Designing a minibinder against a bacterial acyl-CoA-binding protein

A phenylalanine at the start of a helix is the landmark of this site on a bacterial acyl-CoA-binding protein. Beside it lie a loop bearing methionine and leucine, and helical surfaces that mix nonpolar and charged side chains. All structures and effects on binding described here are computed estimates that have not been tested by experiment.

The target sequence is: MSLIEEFTNAQERVKVLVERPDNLALLQLYSLFKQATAGDASTGKKPGMLDFVAKAKYEAWEAHQGKTKDQAMTEYIALVGELEGKNLK

The starting binder, 66 residues long, is: SALSDEELRAAAEKLLQAVLAAIAREEDGISEEEREIAKGMSPEDIERMWRFMVERMRALMAARQQ

Folding the sequences together gives this model.
């Protein structure tokens, strides 16, 4: 399977995890997804002063600055595998 | 600024949990009840609380990767 196919497969697997990931893991998954699909955080979207959700999403995404899209896909896949492993015995 | 760092860090922890929960629910904002965390704060205290929240969030994310 190609890296893109593995990344797509991991996105489907996260939806059917036996145990729901904790909320921090969900943010990490989001941030890696953004880096993998959009690259480095851009200045095109400016969250409002009290828009805490948008600001937090932007900060989590920005933490991956400099990772290539392929590196972010690889890390996303690894995180999904880790979450699946926590569901084993 | 009327709030201590300790008070703002406590509020920041509550805000982080509210924000993480909103993200997990795929919502674009925290609930109205959760917005009470910042009620009555000056803009300066909101900014300090935000910085404490980001500091905490980044530390938790970094710890997960190890």

The binder initially meets the target with its first and third helices. Its Leu15, Val19 and Trp50 lie against the target's Phe52, while its Leu20, Ile23 and Met57 meet the target's Leu27. Its Arg58 and Arg64 form salt bridges with acidic target residues. Every mutation below is in the binder, and each design is compared with the reference, meaning the best design so far. The starting binder is the first reference.

1. Would Ala24→Gln be a predicted gain or loss for binding? A loss. Ala24, in the first helix, rests against the target's Asn23. Glutamine reaches further, touching the target's Arg20, Asn23 and Leu26, and gains a backbone hydrogen bond to Arg20. However, the binder's Leu20 trades the target's Leu27 for Asn23. The longer side chain may shift the helix at the expense of nonpolar packing, so extra contacts need not mean a better fit.

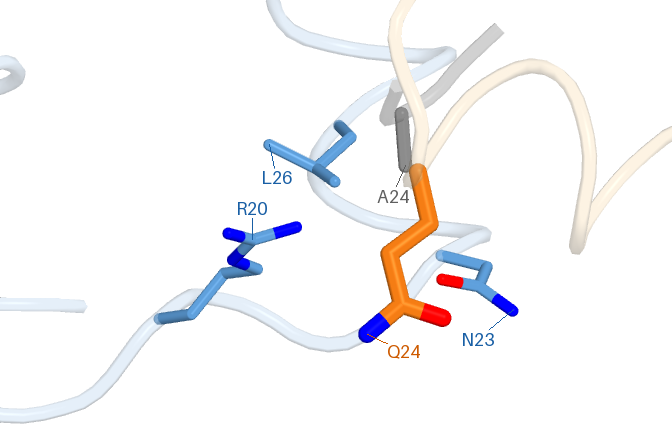
Ala24→Gln near the target's Arg20, Asn23 and Leu26, with the old side chain in gray, the new one in orange and target residues in blue. Dashes in these pictures mark polar contacts in a single prediction; the text goes by what most predictions agree on, which may be fewer bonds.

2. If you tried Leu15→Glu + Glu27→Asp + Gln65→Glu, what would you expect for binding? A steep predicted decline, with no reliable placement of the binder on the target. In the reference, Leu15 lies against the target's Phe52, loop residue 27 grazes the target's Val53, and Gln65 sits near the target's Glu75. A carboxylate is a poor partner for an aromatic face, and another could repel Glu75. Either might contribute, but the mutations are not separated here.

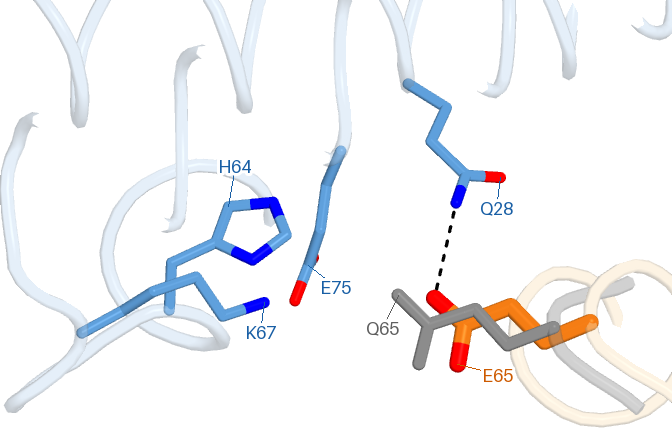
Gln65→Glu with the target's Gln28, His64, Lys67 and Glu75.

3. Does the Met57→Leu variant gain or lose predicted affinity compared with the reference? Neither; it is about conserved. From the third helix, Met57 spans the target's Leu27, Glu59 and Ala60. The shorter, branched leucine keeps only Leu27, and the binder's Trp50 loses the target's Ala56. Retaining a nonpolar partner for Leu27 may be enough in this setting. The starting binder remains the reference.

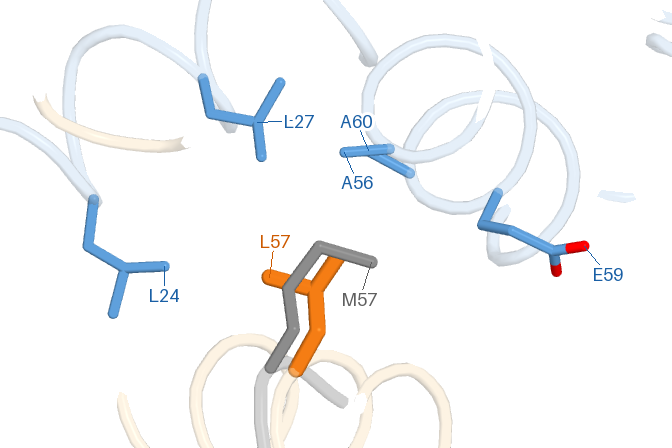
Met57→Leu with the target's Leu24, Leu27, Ala56, Glu59 and Ala60.

4. Would Ala21→Arg + Lys39→Ser + Pro43→Glu be a gain or a loss for modeled binding? A gain, and all three mutations carry forward in the new reference. Position 21 only brushes the target's Asn23 with either side chain, and loop position 39 makes no lasting contact. Glu43, early in the third helix, reaches the target's Met49, which proline did not. The binder's Gln65 also gains a hydrogen bond to the target's Glu75, and its Leu20 meets Asn23. The interface extends at both ends of the third helix, though no single mutation can take the credit.

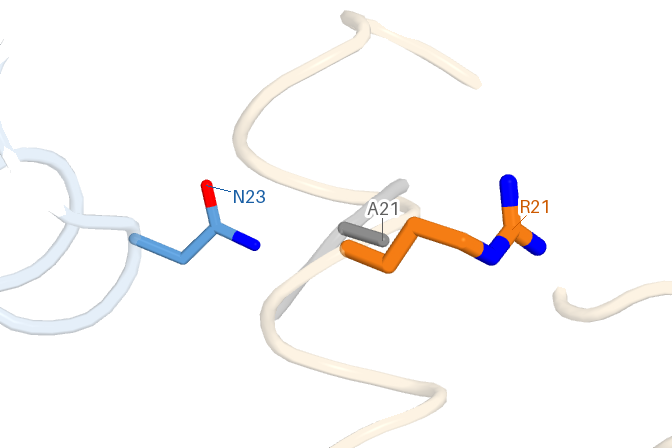
Ala21→Arg beside the target's Asn23.

5. What outcome for binding would you anticipate from Ala24→Gly? Essentially no predicted change, so the reference stays. Removing the methyl group gives up packing with the target's Asn23, while backbone hydrogen bonds form from Gly24 to the target's Arg20 and from the binder's Leu20 to Asn23. The binder's Ile30 and Glu34 pick up the target's Leu50 and Phe52, respectively. Contacts with the target's Leu27, Lys57 and Glu62 are lost, and these changes may roughly cancel.

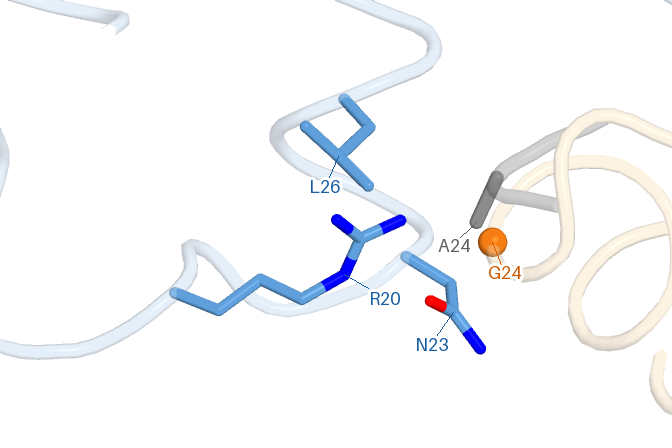
Ala24→Gly with the target's Arg20, Asn23 and Leu26.

6. Does Leu15→Ile + Arg21→Tyr + Ile30→Tyr raise or lower predicted affinity? It lowers it sharply. Ile15 still meets the target's Phe52, and both tyrosines remain on the fringe, Tyr21 near the target's Asn23 and Tyr30 near its Leu50, Asp51 and Val53. Elsewhere, the binder's Ile46 loses Phe52 and its Trp50 loses the target's Ala56, though other residues gain contacts with both. The rings add bulk without finding a snug place, but the contacts do not clearly explain so large a drop.

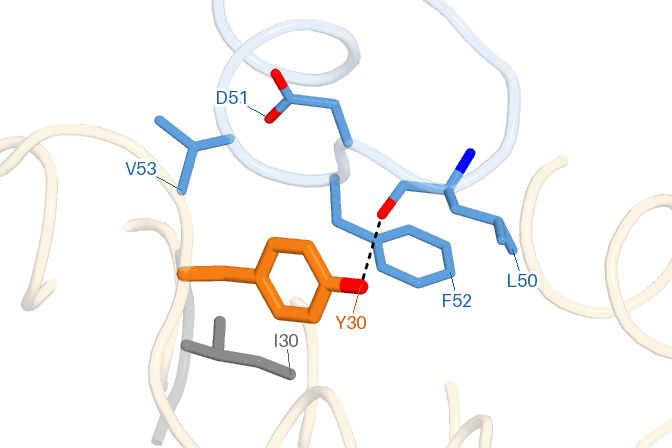
Ile30→Tyr with the target's Leu50, Asp51, Phe52 and Val53.

7. Would Ala22→Phe + Ile23→Glu + Trp50→Leu be a computed gain or loss for binding? A large loss. Phe22, like alanine, only skims the target's Val53. Glu23 forms a salt bridge with the target's Lys57 but gives up isoleucine's contact with Leu27. The binder's new Leu50 reaches the target's Met49 and Phe52, without tryptophan's coverage of Lys55 and Ala56. A new charge pair evidently does not rescue this combination, perhaps because so much nonpolar packing goes with it.

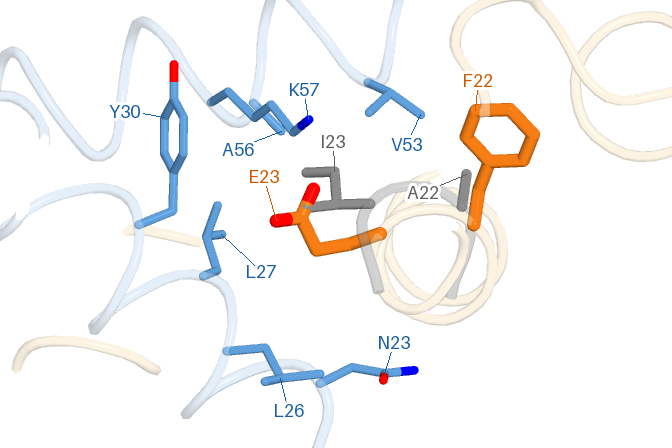
Ile23→Glu + Ala22→Phe with target residues including Leu27, Val53, Ala56 and Lys57.

8. If you tried Gly29→Ser + Met49→Leu + Arg58→Leu, how would you expect binding to respond? With essentially no predicted change. Loop position 29 stays marginal to the target's Val53, while the binder's Leu49 sits more firmly against the target's Phe52 than methionine did. Leu58 forfeits arginine's salt bridges to the target's Glu59 and Glu62 and its close contact with Ala63. Those bridges may be worth little in competition with water, or the added packing may offset them. The reference is unchanged.

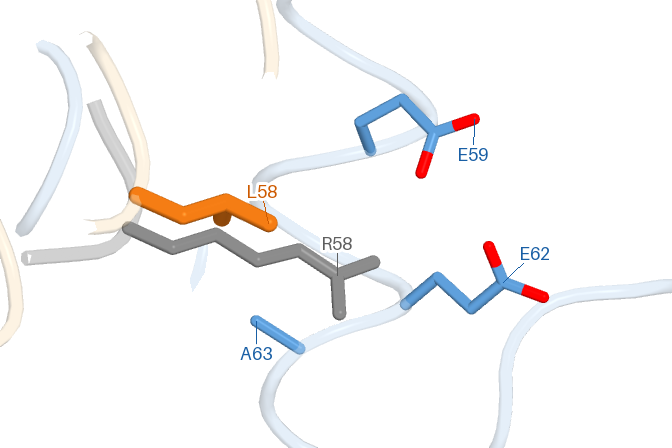
Arg58→Leu with the target's Glu59, Glu62 and Ala63.

9. Does the Glu32→Pro variant gain or lose modeled affinity? Neither, and it is not carried forward. Position 32 lies at the start of the second helix and has no persistent target contact before or after. Proline disrupts the middle of a helix but is often accommodated in its first turn, which may explain the tolerance.

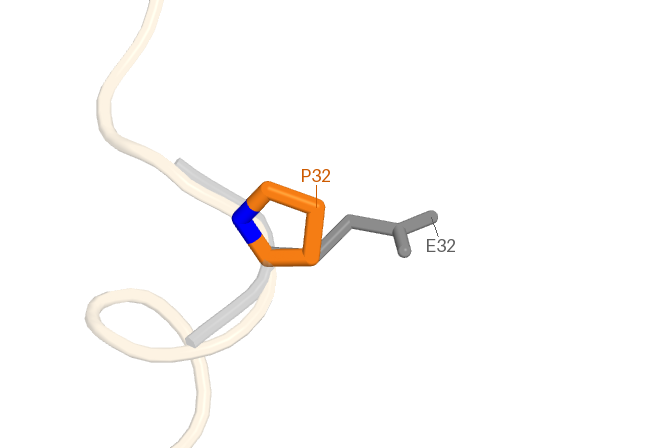
Glu32→Pro, with no target residue close enough to be drawn.

10. Would Met57→Leu be a predicted gain or loss for binding in the current reference? A loss. Leucine touches the target's Leu27 and Ala56 but gives up Glu59 and Ala60. The binder's Trp50 gains Glu59 while losing both Phe52 and Ala56, and its Leu20 loses the target's Leu24. The same mutation was neutral in design 3, where Trp50 kept Phe52. Its cost may therefore depend on how the surrounding residues settle.

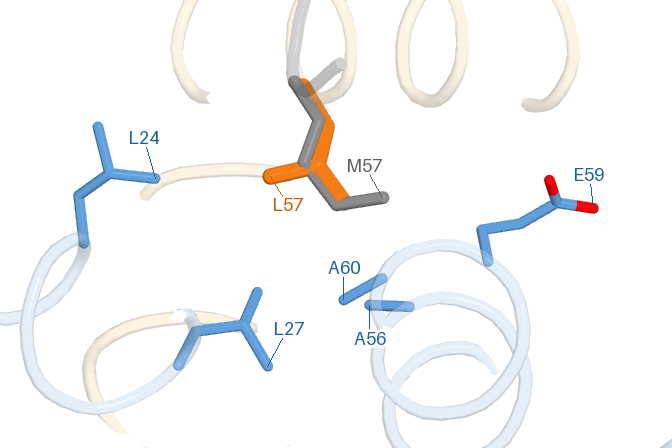
Met57→Leu in the current reference, with the target's Leu24, Leu27, Ala56, Glu59 and Ala60.

11. What would you anticipate for binding after Ile23→Val? Essentially no predicted change, leaving the reference in place. Valine is one carbon smaller, yet from the first helix it still reaches the target's Leu27 and Lys57. Both side chains are branched and nonpolar, a sensible match for a leucine and the hydrocarbon stem of a lysine.

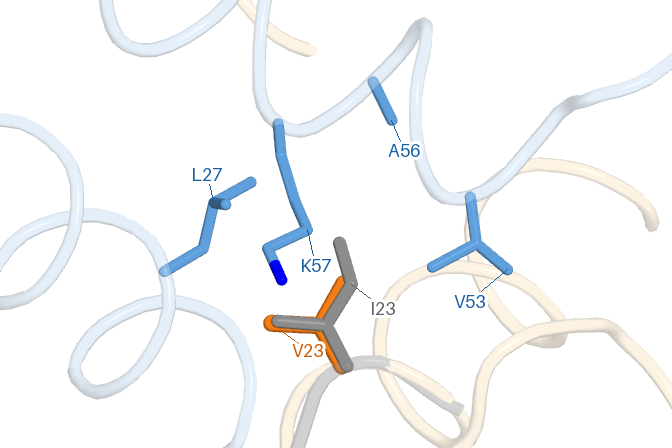
Ile23→Val with the target's Leu27, Val53, Ala56 and Lys57.

12. Does Arg21→Leu + Met57→Gly + Met61→Ala gain or lose predicted affinity? It loses a great deal. Position 21 remains peripheral to the target's Asn23. The two methionines covered the target's Leu27, Gln28, Glu59 and Ala60, whereas glycine and alanine hardly reach the surface. The binder's Arg58 also loses the target's Glu62 and Ala63, and its Gln65 loses Glu75. Hollowing out the third helix is a likely cause, and glycine may also destabilize it.

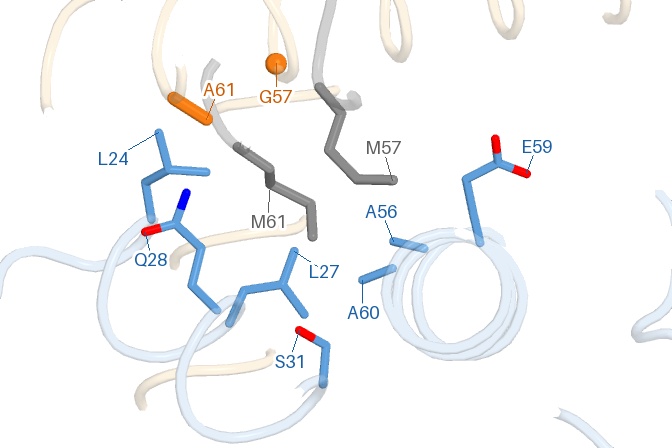
Met61→Ala + Met57→Gly with target residues including Leu24, Leu27, Gln28, Glu59 and Ala60.

13. Would Arg21→Asp + Ile30→Leu + Glu43→Asp be a gain or a loss for modeled binding? A loss. Locally the contacts look attractive: Asp21 hydrogen-bonds to the target's Asn23, Leu30 moves closer to its Phe52 and Val53, and Asp43 keeps its Met49. However, the binder's Ile23, Arg58 and Gln65 lose the target's Leu27, Glu62 and Glu75, respectively. These losses may outweigh the local gains, and aspartate also favors helices less than the residues it replaces.

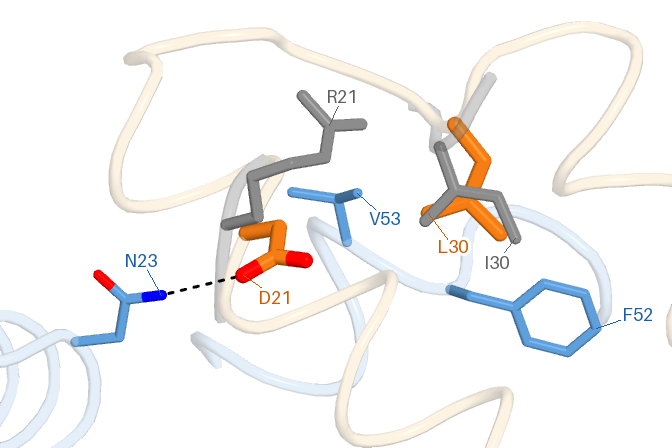
Ile30→Leu + Arg21→Asp with the target's Asn23, Phe52 and Val53.

14. If you tried Ala38→Val, what would you expect for binding? A predicted improvement, making this the new reference. Ala38, in the second helix, has no regular contact with the target. Valine's two extra methyl groups reach the target's Phe52, with no other contacts gained or lost. Because this mutation stands alone, it is good evidence that a little more nonpolar cover on that ring helps in the model.

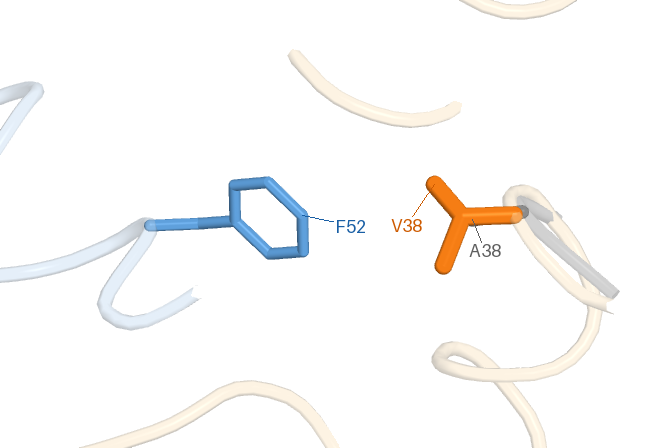
Ala38→Val beside the target's Phe52.

15. Does the Val54→Thr variant gain or lose computed affinity? Neither, so valine stays. Threonine has a similar shape, with a hydroxyl in place of a methyl, and makes only slight contact with the target's Glu59, against which valine rested. The binder's Arg58 loses its bridge to Glu59, and its Ile46 loses the target's Leu50. In possible compensation, its Glu47 meets the target's Met49 and its Trp50 hydrogen-bonds to that residue's backbone.

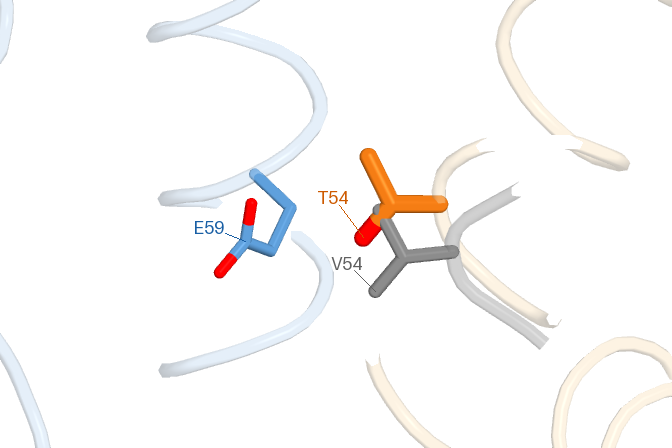
Val54→Thr beside the target's Glu59.

16. Would Val19→Ala be a predicted gain or loss for binding? A loss. From the first helix, Val19 fits against the target's Phe52 and Ala56, and alanine is too short to do more than graze them. The binder's Ile23 also loses the target's Leu27, while its Trp50 trades Ala56 for Met49 and its Met57 takes up Ala56. This rearrangement apparently cannot make up for the missing nonpolar bulk.

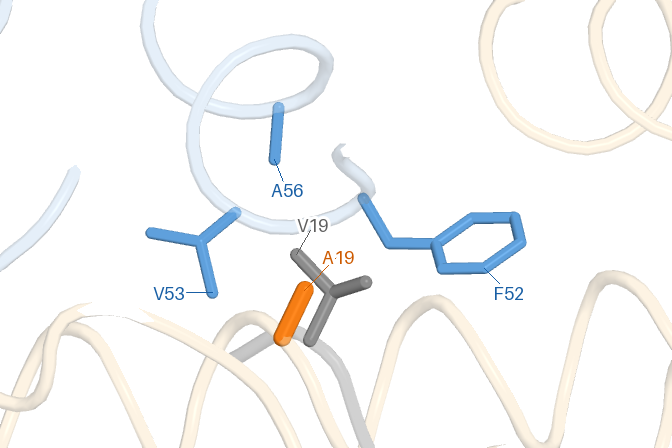
Val19→Ala with the target's Phe52, Val53 and Ala56.

17. What outcome for binding would you anticipate from Ile30→Val + Arg35→Ile + Gln65→Ala? A large predicted decline. In this reference, Ile30 reaches from its loop to the target's Phe52, and valine falls short. Position 35 loses a faint contact with the target's Leu50, and Ala65 cannot form glutamine's hydrogen bond to the target's Glu75. The binder's Glu34 gains Phe52, but its Ile23 loses the target's Leu27. Several parts of the interface weaken together, so their shares of the cost are unknown.

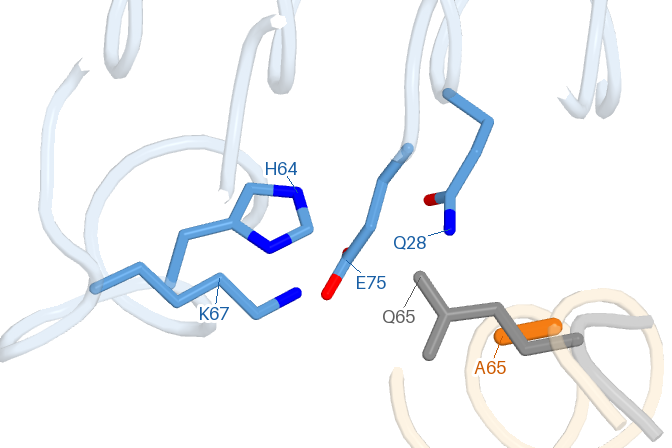
Gln65→Ala with the target's Gln28, His64, Lys67 and Glu75.

18. Does Ala22→Phe on its own raise or lower predicted affinity? It lowers it. The ring finds no better contact with the target's Val53 than alanine had. Although some neighboring contacts appear, the binder's Leu20, Ala24 and Met57 lose the target's Leu27, Asn23 and Ala60, respectively. The added bulk seems to disturb the seating of the binder, and it may also have contributed to the result of design 7.

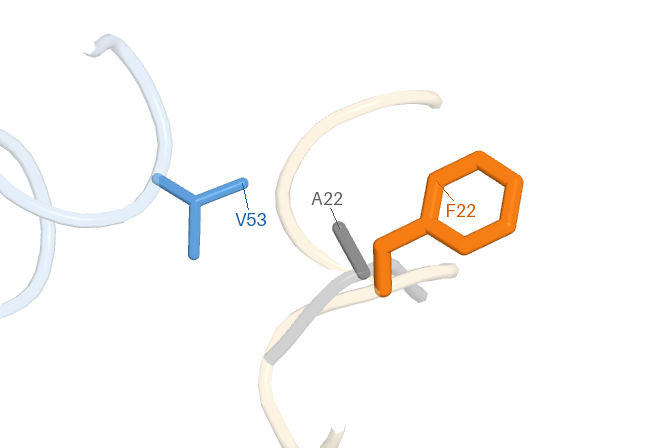
Ala22→Phe beside the target's Val53.

19. Would Ala24→Gly be a gain or a loss for modeled binding now that Val38 is present? A gain, and it is carried forward. Position 24 keeps a backbone hydrogen bond to the target's Arg20 and gives up packing with Asn23, to which the binder's Leu20 now makes a backbone hydrogen bond. The binder's Glu47 and Trp50 gain contacts with the target's Met49, while its Leu20 loses the target's Leu24 and its Arg58 loses Glu59. Unlike in design 5, Leu20 keeps the target's Leu27. Glycine may allow a closer backbone approach that pays off only when such packing survives.

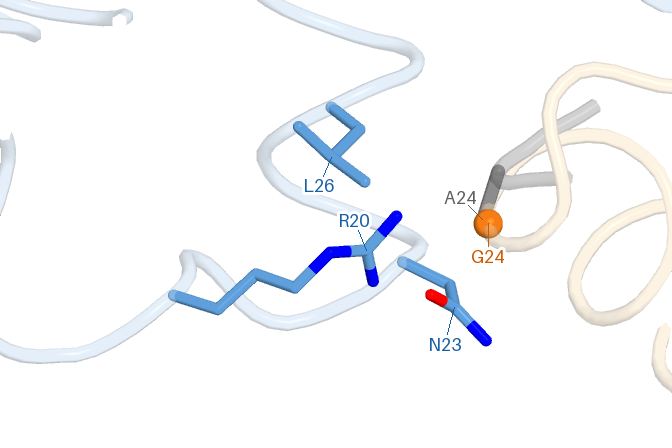
Ala24→Gly in the reference containing Val38, with the target's Arg20, Asn23 and Leu26.

Design 19 is the best overall, carrying Ala21→Arg + Ala24→Gly + Ala38→Val + Lys39→Ser + Pro43→Glu. It is predicted to bind far better than the starting binder, and its interface is modeled with confidence.

Its sequence is: SALSDEELRAAAEKLLQAVLRAIGREEDGISEEEREIVSGMSEEDIERMWRFMVERMRALMAARQQ

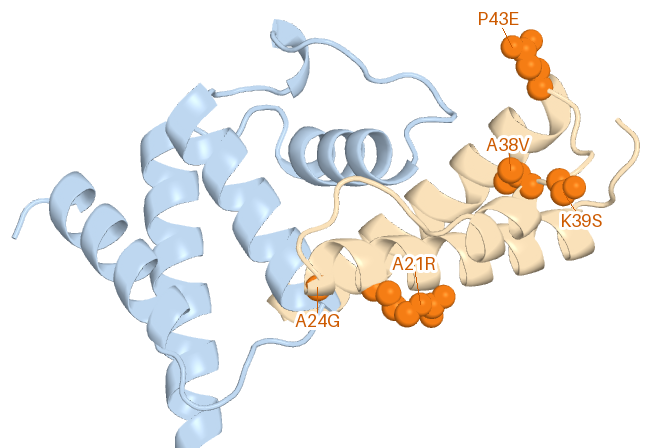
The final complex, with the target in pale blue, the binder in pale orange and side chains that differ from the start as orange spheres.

For this target, the predictions favor a close nonpolar enclosure of Phe52, supplied by the binder's Leu15, Val19, Ile30, Val38 and Trp50. The evidence is clearest for valine over alanine at positions 19 and 38. Trp50 also spans the target's Met49, Lys55 and Ala56, with the binder's Glu43, Ile46 and Glu47 adding cover on Met49. The target's Leu27 suits aliphatic partners at binder positions 20 and 23, where either isoleucine or valine serves at 23. Long, flexible methionines at binder positions 57 and 61 cover the surface around the target's Ala60.

At the rim, the predictions favor small residues at binder positions 22 and 24, with glycine's advantage at 24 depending on context. The binder's Arg64 and Gln65 supply polar partners for the target's Asp22 and Glu75, while the salt bridges of its Arg58 appear dispensable. They argue against bulk that finds nothing to fit into, against shrinking the central nonpolar side chains too far, and against combinations that place charge on the nonpolar patches or win a polar contact at the cost of packing with the target's Phe52 and Leu27.